The target is a bacterial DUF4160 domain-containing protein: MPAITRFRGLNIGIYTADHRPAHVHVEGAGLLIVFYLNCWTGPVAIRESYGANSKTEKQVANFLNENLQLLCTAWENFHGDPT

The starting binder is a nanobody, numbered sequentially along its chain: EVQLLESGGGLVQAGDSLRLSCAASGRTSSIKSVGWFRQAPGKEREFVAAISWSGDRTYYADSVKGRFTISRDNAKNTVYLQMNSLKPEDTAIYYCAAASASYNYDTGYIPINIYWGQGTQVTVSS

Predicted starting complex, target first:
Amino acid sequence: MPAITRFRGLNIGIYTADHRPAHVHVEGAGLLIVFYLNCWTGPVAIRESYGANSKTEKQVANFLNENLQLLCTAWENFHGDPT
Amino acid sequence: EVQLLESGGGLVQAGDSLRLSCAASGRTSSIKSVGWFRQAPGKEREFVAAISWSGDRTYYADSVKGRFTISRDNAKNTVYLQMNSLKPEDTAIYYCAAASASYNYDTGYIPINIYWGQGTQVTVSS
């Protein structure tokens, strides 16, 4: 199984100024999608979406759900309790 | 870039213990969390356990609580999964994965990257 380090050239990240509930910002290729992570069980949910079609939104959501606990733990490292 | 190498898998009997290792190399200073996932044939990959890179926060799937322990060796950039009281249902390929983030003071945006190992087979016979 190949290593997956990024999704389709998009950045998935957090801002230092973000506050709970835990969320990630997916940016690039003319799009911006903000997902609530809904730690620790998910599923992720769209907060905002610009420039992305529904197929892309679903593909990104699936990728985030597959990595949910890692993302939640990473968010907690910067911001504390993700809920 | 982070590379992960799992080891410690094998064939054991129900009730036995096994310890998996996940050795991290490359830009390990950027790692923020490490987790173990597993995938049995014909099933979706599922979360097993995660640890913050500081080592002070751990999380477990309900199916492994009380039996598995995730831990970290700060000196070796290695994360362990101690698996006790193994059951046939624990049979799977076990993957470690890491979330890394580049520390950046001036943009306020912190990209998160996920790196996966190639997996190690654990087989528990009844």

The site has two faces. A helical stretch of the target, from F63 to H79, meets all three CDRs and some framework residues, while the target strand from N11 to Y15 pairs with the backbone of CDR3. All structures and outcomes here are computed, not measured. Each mutant of the binder is compared with the parent sequence, meaning the best design so far.

The mutant R57->E/G108->S is predicted to bind worse. In CDR2, R57 forms a salt bridge with target E76, and glutamate replaces it with two neighboring negative charges, a likely source of the loss. In CDR3, serine keeps the backbone hydrogen bond from G108 to target T16.

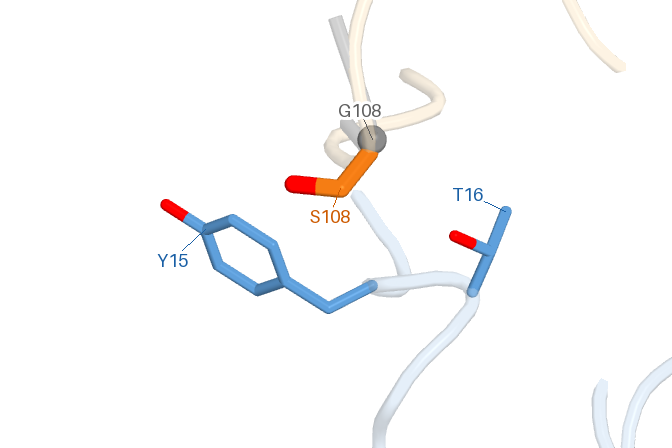
G108->S beside target Y15 and T16, with the old side chain gray, the new one orange and target residues blue. Only one of the repeated predictions is pictured each time, with dashes for its possible hydrogen bonds; only those that persist from model to model count as bonds in the text.

After S52->V, the modelled binder holds the target more tightly. This CDR2 serine only grazes target T73, whereas valine rests against both T73 and N77, probably filling space along the helix. Binder S33 also shifts its hydrogen bond from the backbone of target L70 to T73. The mutant becomes the parent sequence.

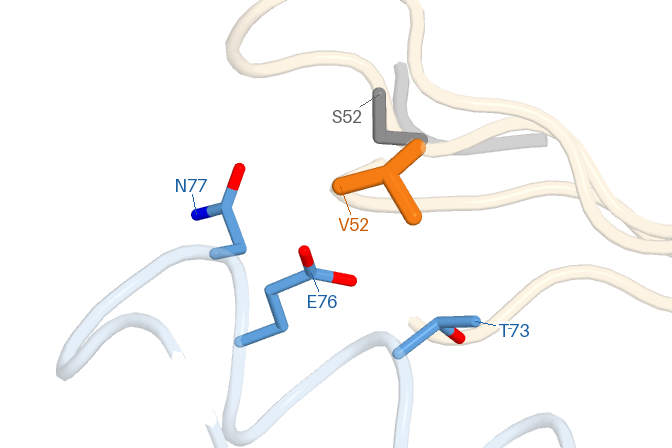
S52->V with target T73, E76 and N77.

For S33->K/Y59->W, the prediction is far poorer binding. S33 in CDR1 hydrogen-bonds to target T73, and Y59 in CDR2 to target E76. Both replacements are bulkier and lack a hydroxyl, but no reliable complex emerges to show which is at fault.

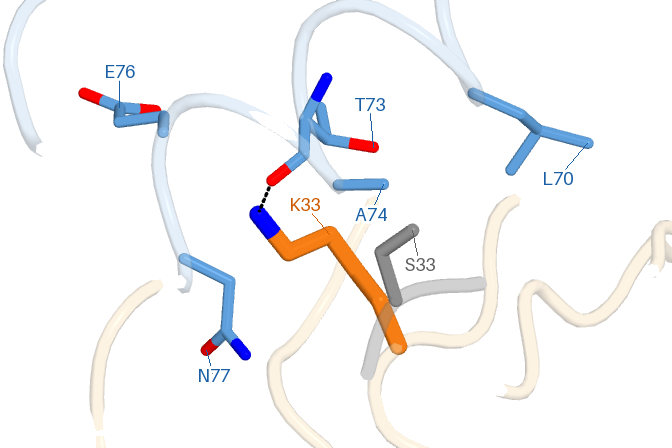
S33->K with target L70, T73, A74, E76 and N77.

With Y103->S, computed binding roughly equals that of the parent sequence, which is retained. The CDR3 tyrosine leans on target T16, while serine makes no lasting contact, so the ring appears to contribute little.

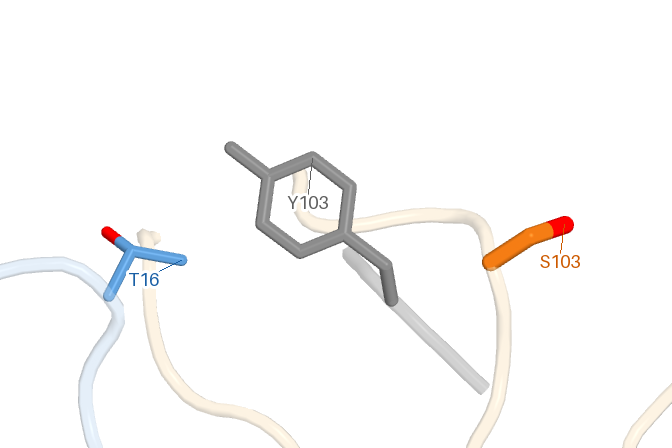
Y103->S near target T16.

The CDR3 mutant A101->L/I114->M is judged better in the model and becomes the parent sequence. Leucine offers target F78 a larger nonpolar partner than alanine does. Methionine preserves the isoleucine's contacts with target N67, L70 and L71 and its backbone bond to T5, and also reaches F63. Either mutation could account for the gain.

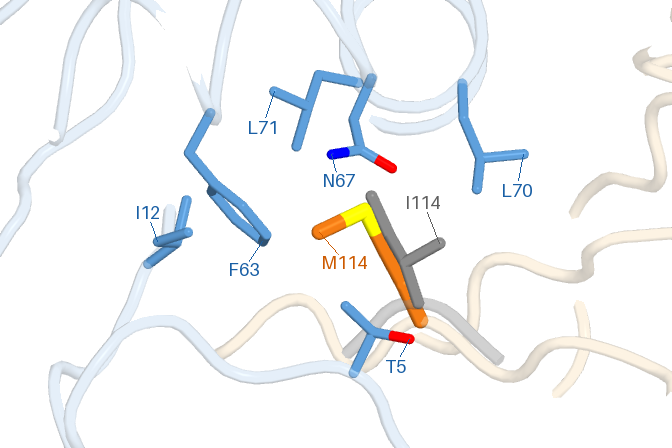
I114->M among target T5, I12, F63, N67, L70 and L71.

For K32->R/L101->G, the interface is expected to weaken. Arginine in CDR1 touches target N77 and F78 but lacks the backbone hydrogen bond that K32 makes to N77. Glycine at 101 all but abandons F78, and binder Y109 loses contact with target H25 and E27. Lost packing and a more flexible CDR3 may both contribute.

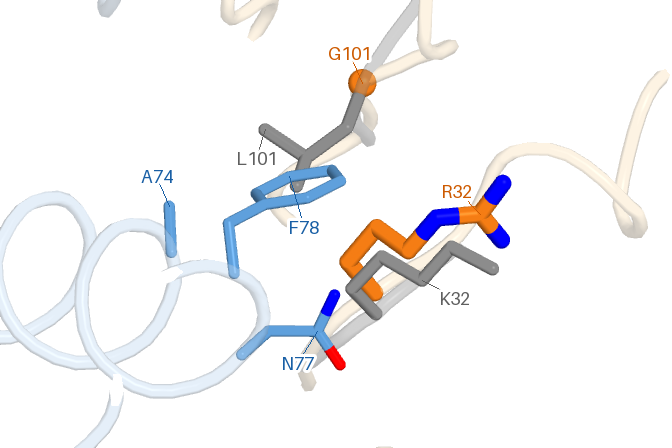
K32->R/L101->G with target A74, N77 and F78.

The CDR3 mutant T107->A/Y109->L reduces predicted binding. Position 107 scarcely meets target Y15 with either side chain. Y109, however, lies across target N11, G13, Y15 and E27 and hydrogen-bonds to the backbone of G13 and H25. Leucine still covers much of this surface but makes neither bond, which plausibly explains the decline.

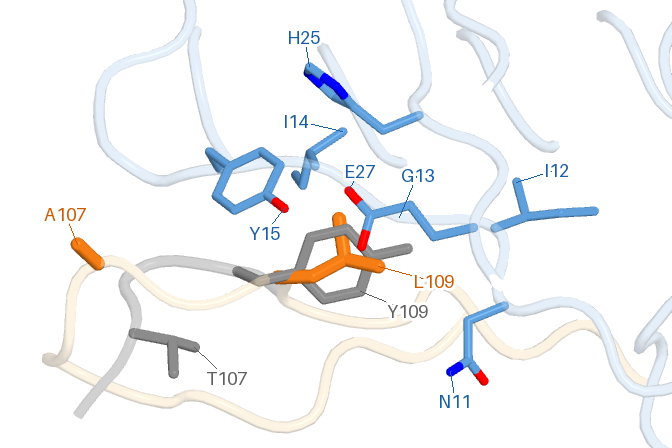
T107->A/Y109->L with target N11 through Y15, H25 and E27.

After L101->I/P111->Q, the modelled grip is about as tight as before, and the parent sequence stays. Isoleucine meets target F78 as leucine does. The CDR3 proline only brushes target I12 and G13, and glutamine reaches N11 without evident benefit.

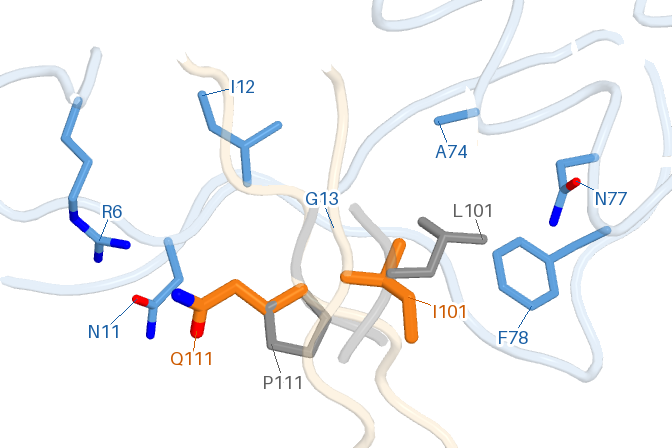
L101->I/P111->Q with target R6, N11, I12, G13, A74, N77 and F78.

G108->S alone leaves computed binding essentially unaffected and is not adopted. The bond to target T16 uses the main chain, so serine can make it too. This suggests that R57->E causes the loss in the first mutant, although the parent sequence differs.

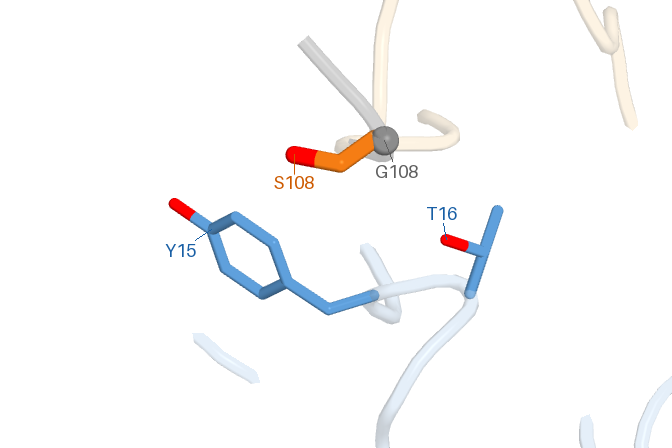
G108->S beside target Y15 and T16.

With S33->A/Y109->Q, binding is predicted to fall far below that of the parent sequence. Alanine touches target T73 and A74 but cannot hydrogen-bond to T73. Glutamine retains only target Y15 among the tyrosine's partners, and binder G108 loses its bond to T16. Both faces of the site are disturbed, so the blame cannot be divided.

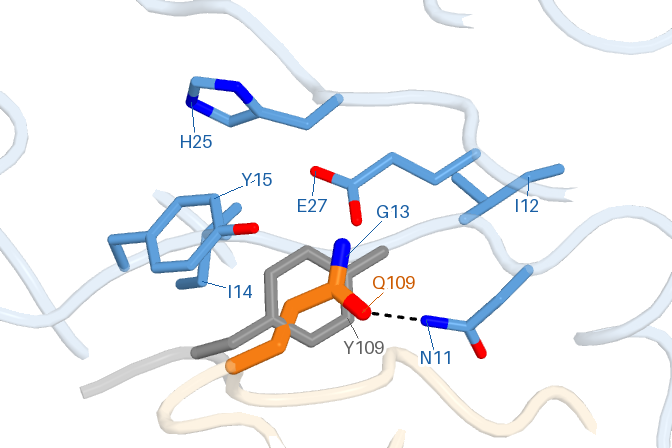
Y109->Q with target N11 through Y15, H25 and E27.

The CDR3 mutant A97->L/Y109->I is judged much worse in the model. Leucine packs against target L70, which A97 hardly reaches. Isoleucine at 109 keeps only target G13 and Y15 and loses both hydrogen bonds. Every replacement of Y109 thus accompanies a decline, though always alongside another mutation.

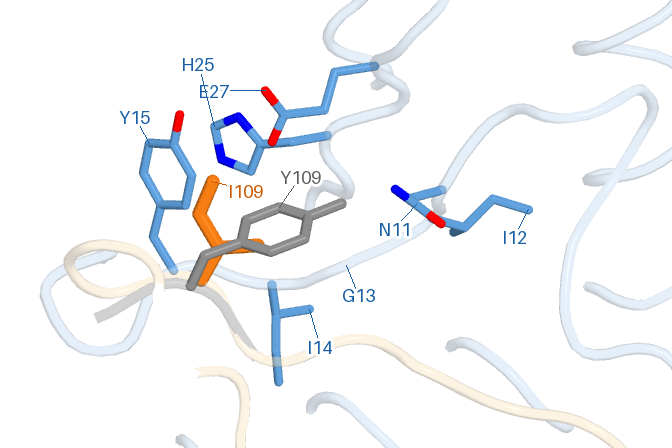
Y109->I with target N11 through Y15, H25 and E27.

For G108->E/M114->I, the interface is expected to bind much as before, and the parent sequence stands. Glutamate preserves the backbone bond to target T16. Isoleucine keeps target N67, L70 and L71 but gives up F63 and the bond to T5. Those contacts seem dispensable, hinting that A101->L matters more in the earlier pair.

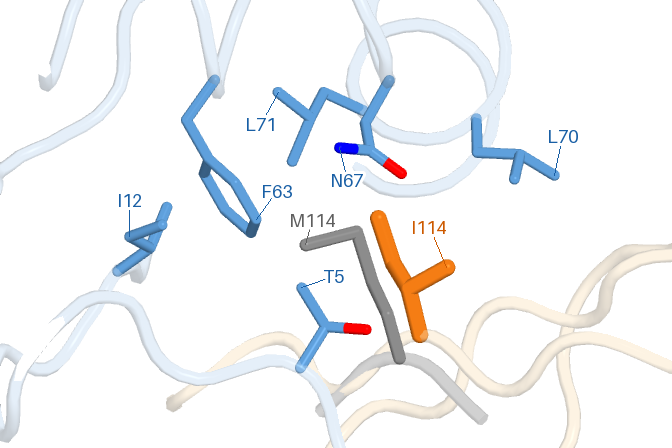
M114->I among target T5, I12, F63, N67, L70 and L71.

I112->Y sharply worsens predicted binding. This CDR3 isoleucine sits between strand and helix, against target G13, L71 and A74, with its backbone bonded to I12. Tyrosine keeps these contacts, adds I14 and V24, and hydrogen-bonds to the backbone of L71. The added contacts do not explain the loss; a large, polar-tipped ring may strain this nonpolar groove.

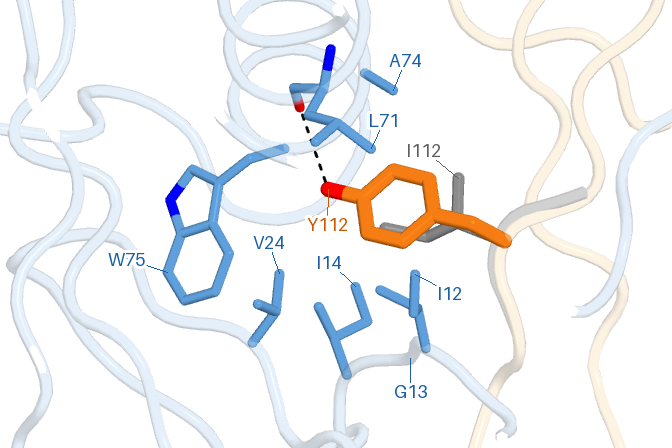
I112->Y among target I12, G13, I14, V24, L71, A74 and W75.

After V52->A/I112->L, the modelled binder holds on far more loosely. Alanine largely withdraws from target T73 and N77. Leucine keeps target L71 and the backbone bond to I12 but loses G13 and A74. Both positions may need a β-branched shape, though this pair cannot separate their effects.

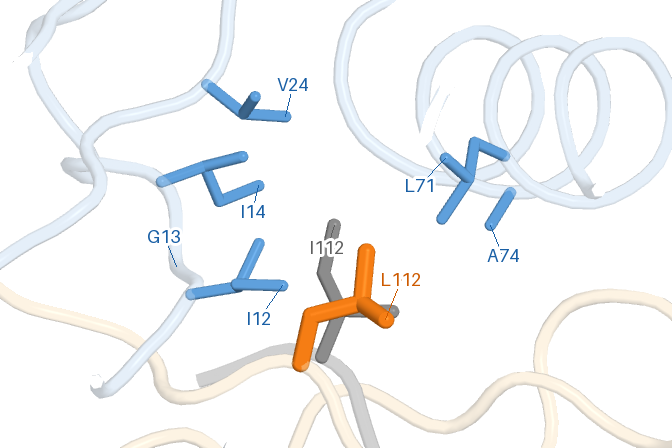
I112->L among target I12, G13, I14, V24, L71 and A74.

For S54->R/P111->A, the prediction is improved binding, and the mutant becomes the parent sequence. In CDR2, S54 simply rests on target N77. R54 keeps that contact, bonds to N77 through its own backbone, and hydrogen-bonds to the backbone of target F78. Alanine at 111 stays as peripheral as proline, while binder L101 loses its packing against F78. The new bonds at the helix end are a plausible cause, but neither mutation is tested alone.

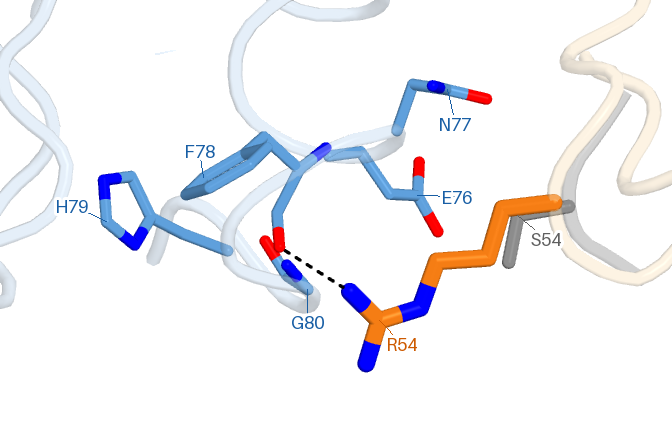
S54->R with target E76, N77, F78, H79 and G80.

With A97->M/A99->R, computed binding is far weaker. Both CDR3 alanines lie near target L70, with A99 directly against it. Two long side chains, one charged, may be poorly accommodated beside this leucine, but the model finds no dependable arrangement to confirm it.

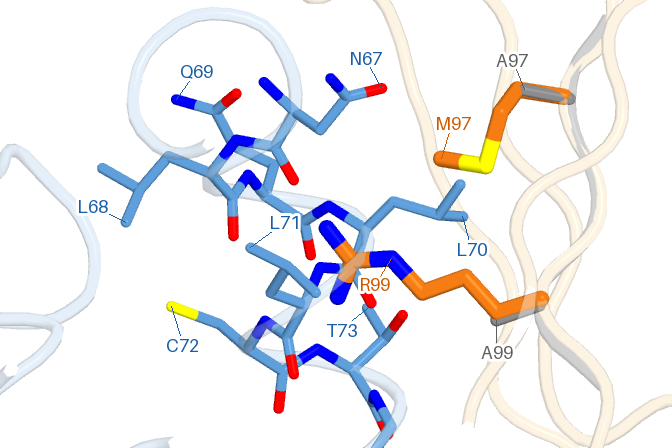
A97->M/A99->R laid onto the pose of the parent sequence, with target N67 through A74.

The mutant Y59->I/A99->M is judged equivalent in the model and is not kept. Isoleucine retains target W40 but loses the tyrosine's packing and hydrogen bond with E76. Methionine at 99 contacts target A74 instead of L70. Either both mutations are tolerated or their effects cancel.

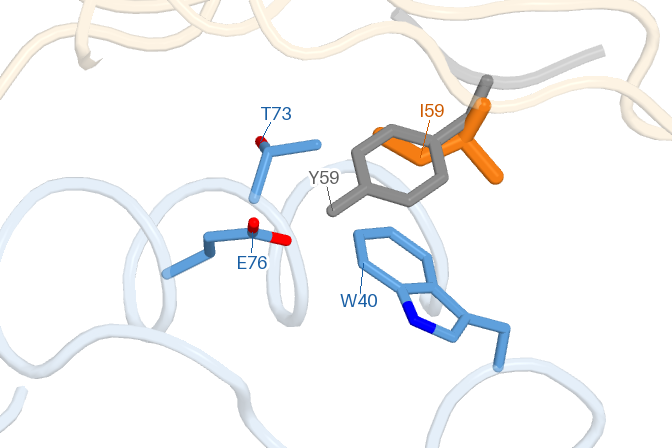
Y59->I with target W40, T73 and E76.

The best design carries S52->V/S54->R/A101->L/P111->A/I114->M and is predicted to bind far better than the starting nanobody, with a confidently modelled interface. Its sequence is: EVQLLESGGGLVQAGDSLRLSCAASGRTSSIKSVGWFRQAPGKEREFVAAIVWRGDRTYYADSVKGRFTISRDNAKNTVYLQMNSLKPEDTAIYYCAAASLSYNYDTGYIAINMYWGQGTQVTVSS

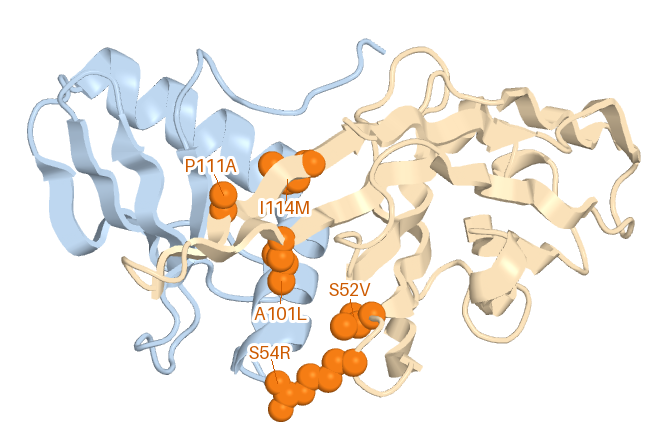
The final complex, with the target pale blue, the binder pale orange and the side chains that differ from the start as orange spheres.

Along the target strand, the predictions favor a CDR3 that pairs its backbone through positions 108, 110 and 112. They favor tyrosine at 109, which combines broad packing with hydrogen bonding, and isoleucine at 112, fitted between strand and helix. Position 114 accepts methionine or isoleucine against target L70 and L71, and 101 suits leucine or isoleucine. The side chains at 103, 108 and 111 appear more forgiving.

Along the target helix, the predictions favor valine at binder position 52 against T73 and N77, and arginine at 57 opposite E76. On evidence from paired mutations, they also favor serine at 33 to bond with T73 and arginine at 54 to reach the helix end. The changes to avoid are a negative charge at 57, tyrosine at 112 and, less certainly, replacing Y109 or putting long, charged side chains at 33 or 99.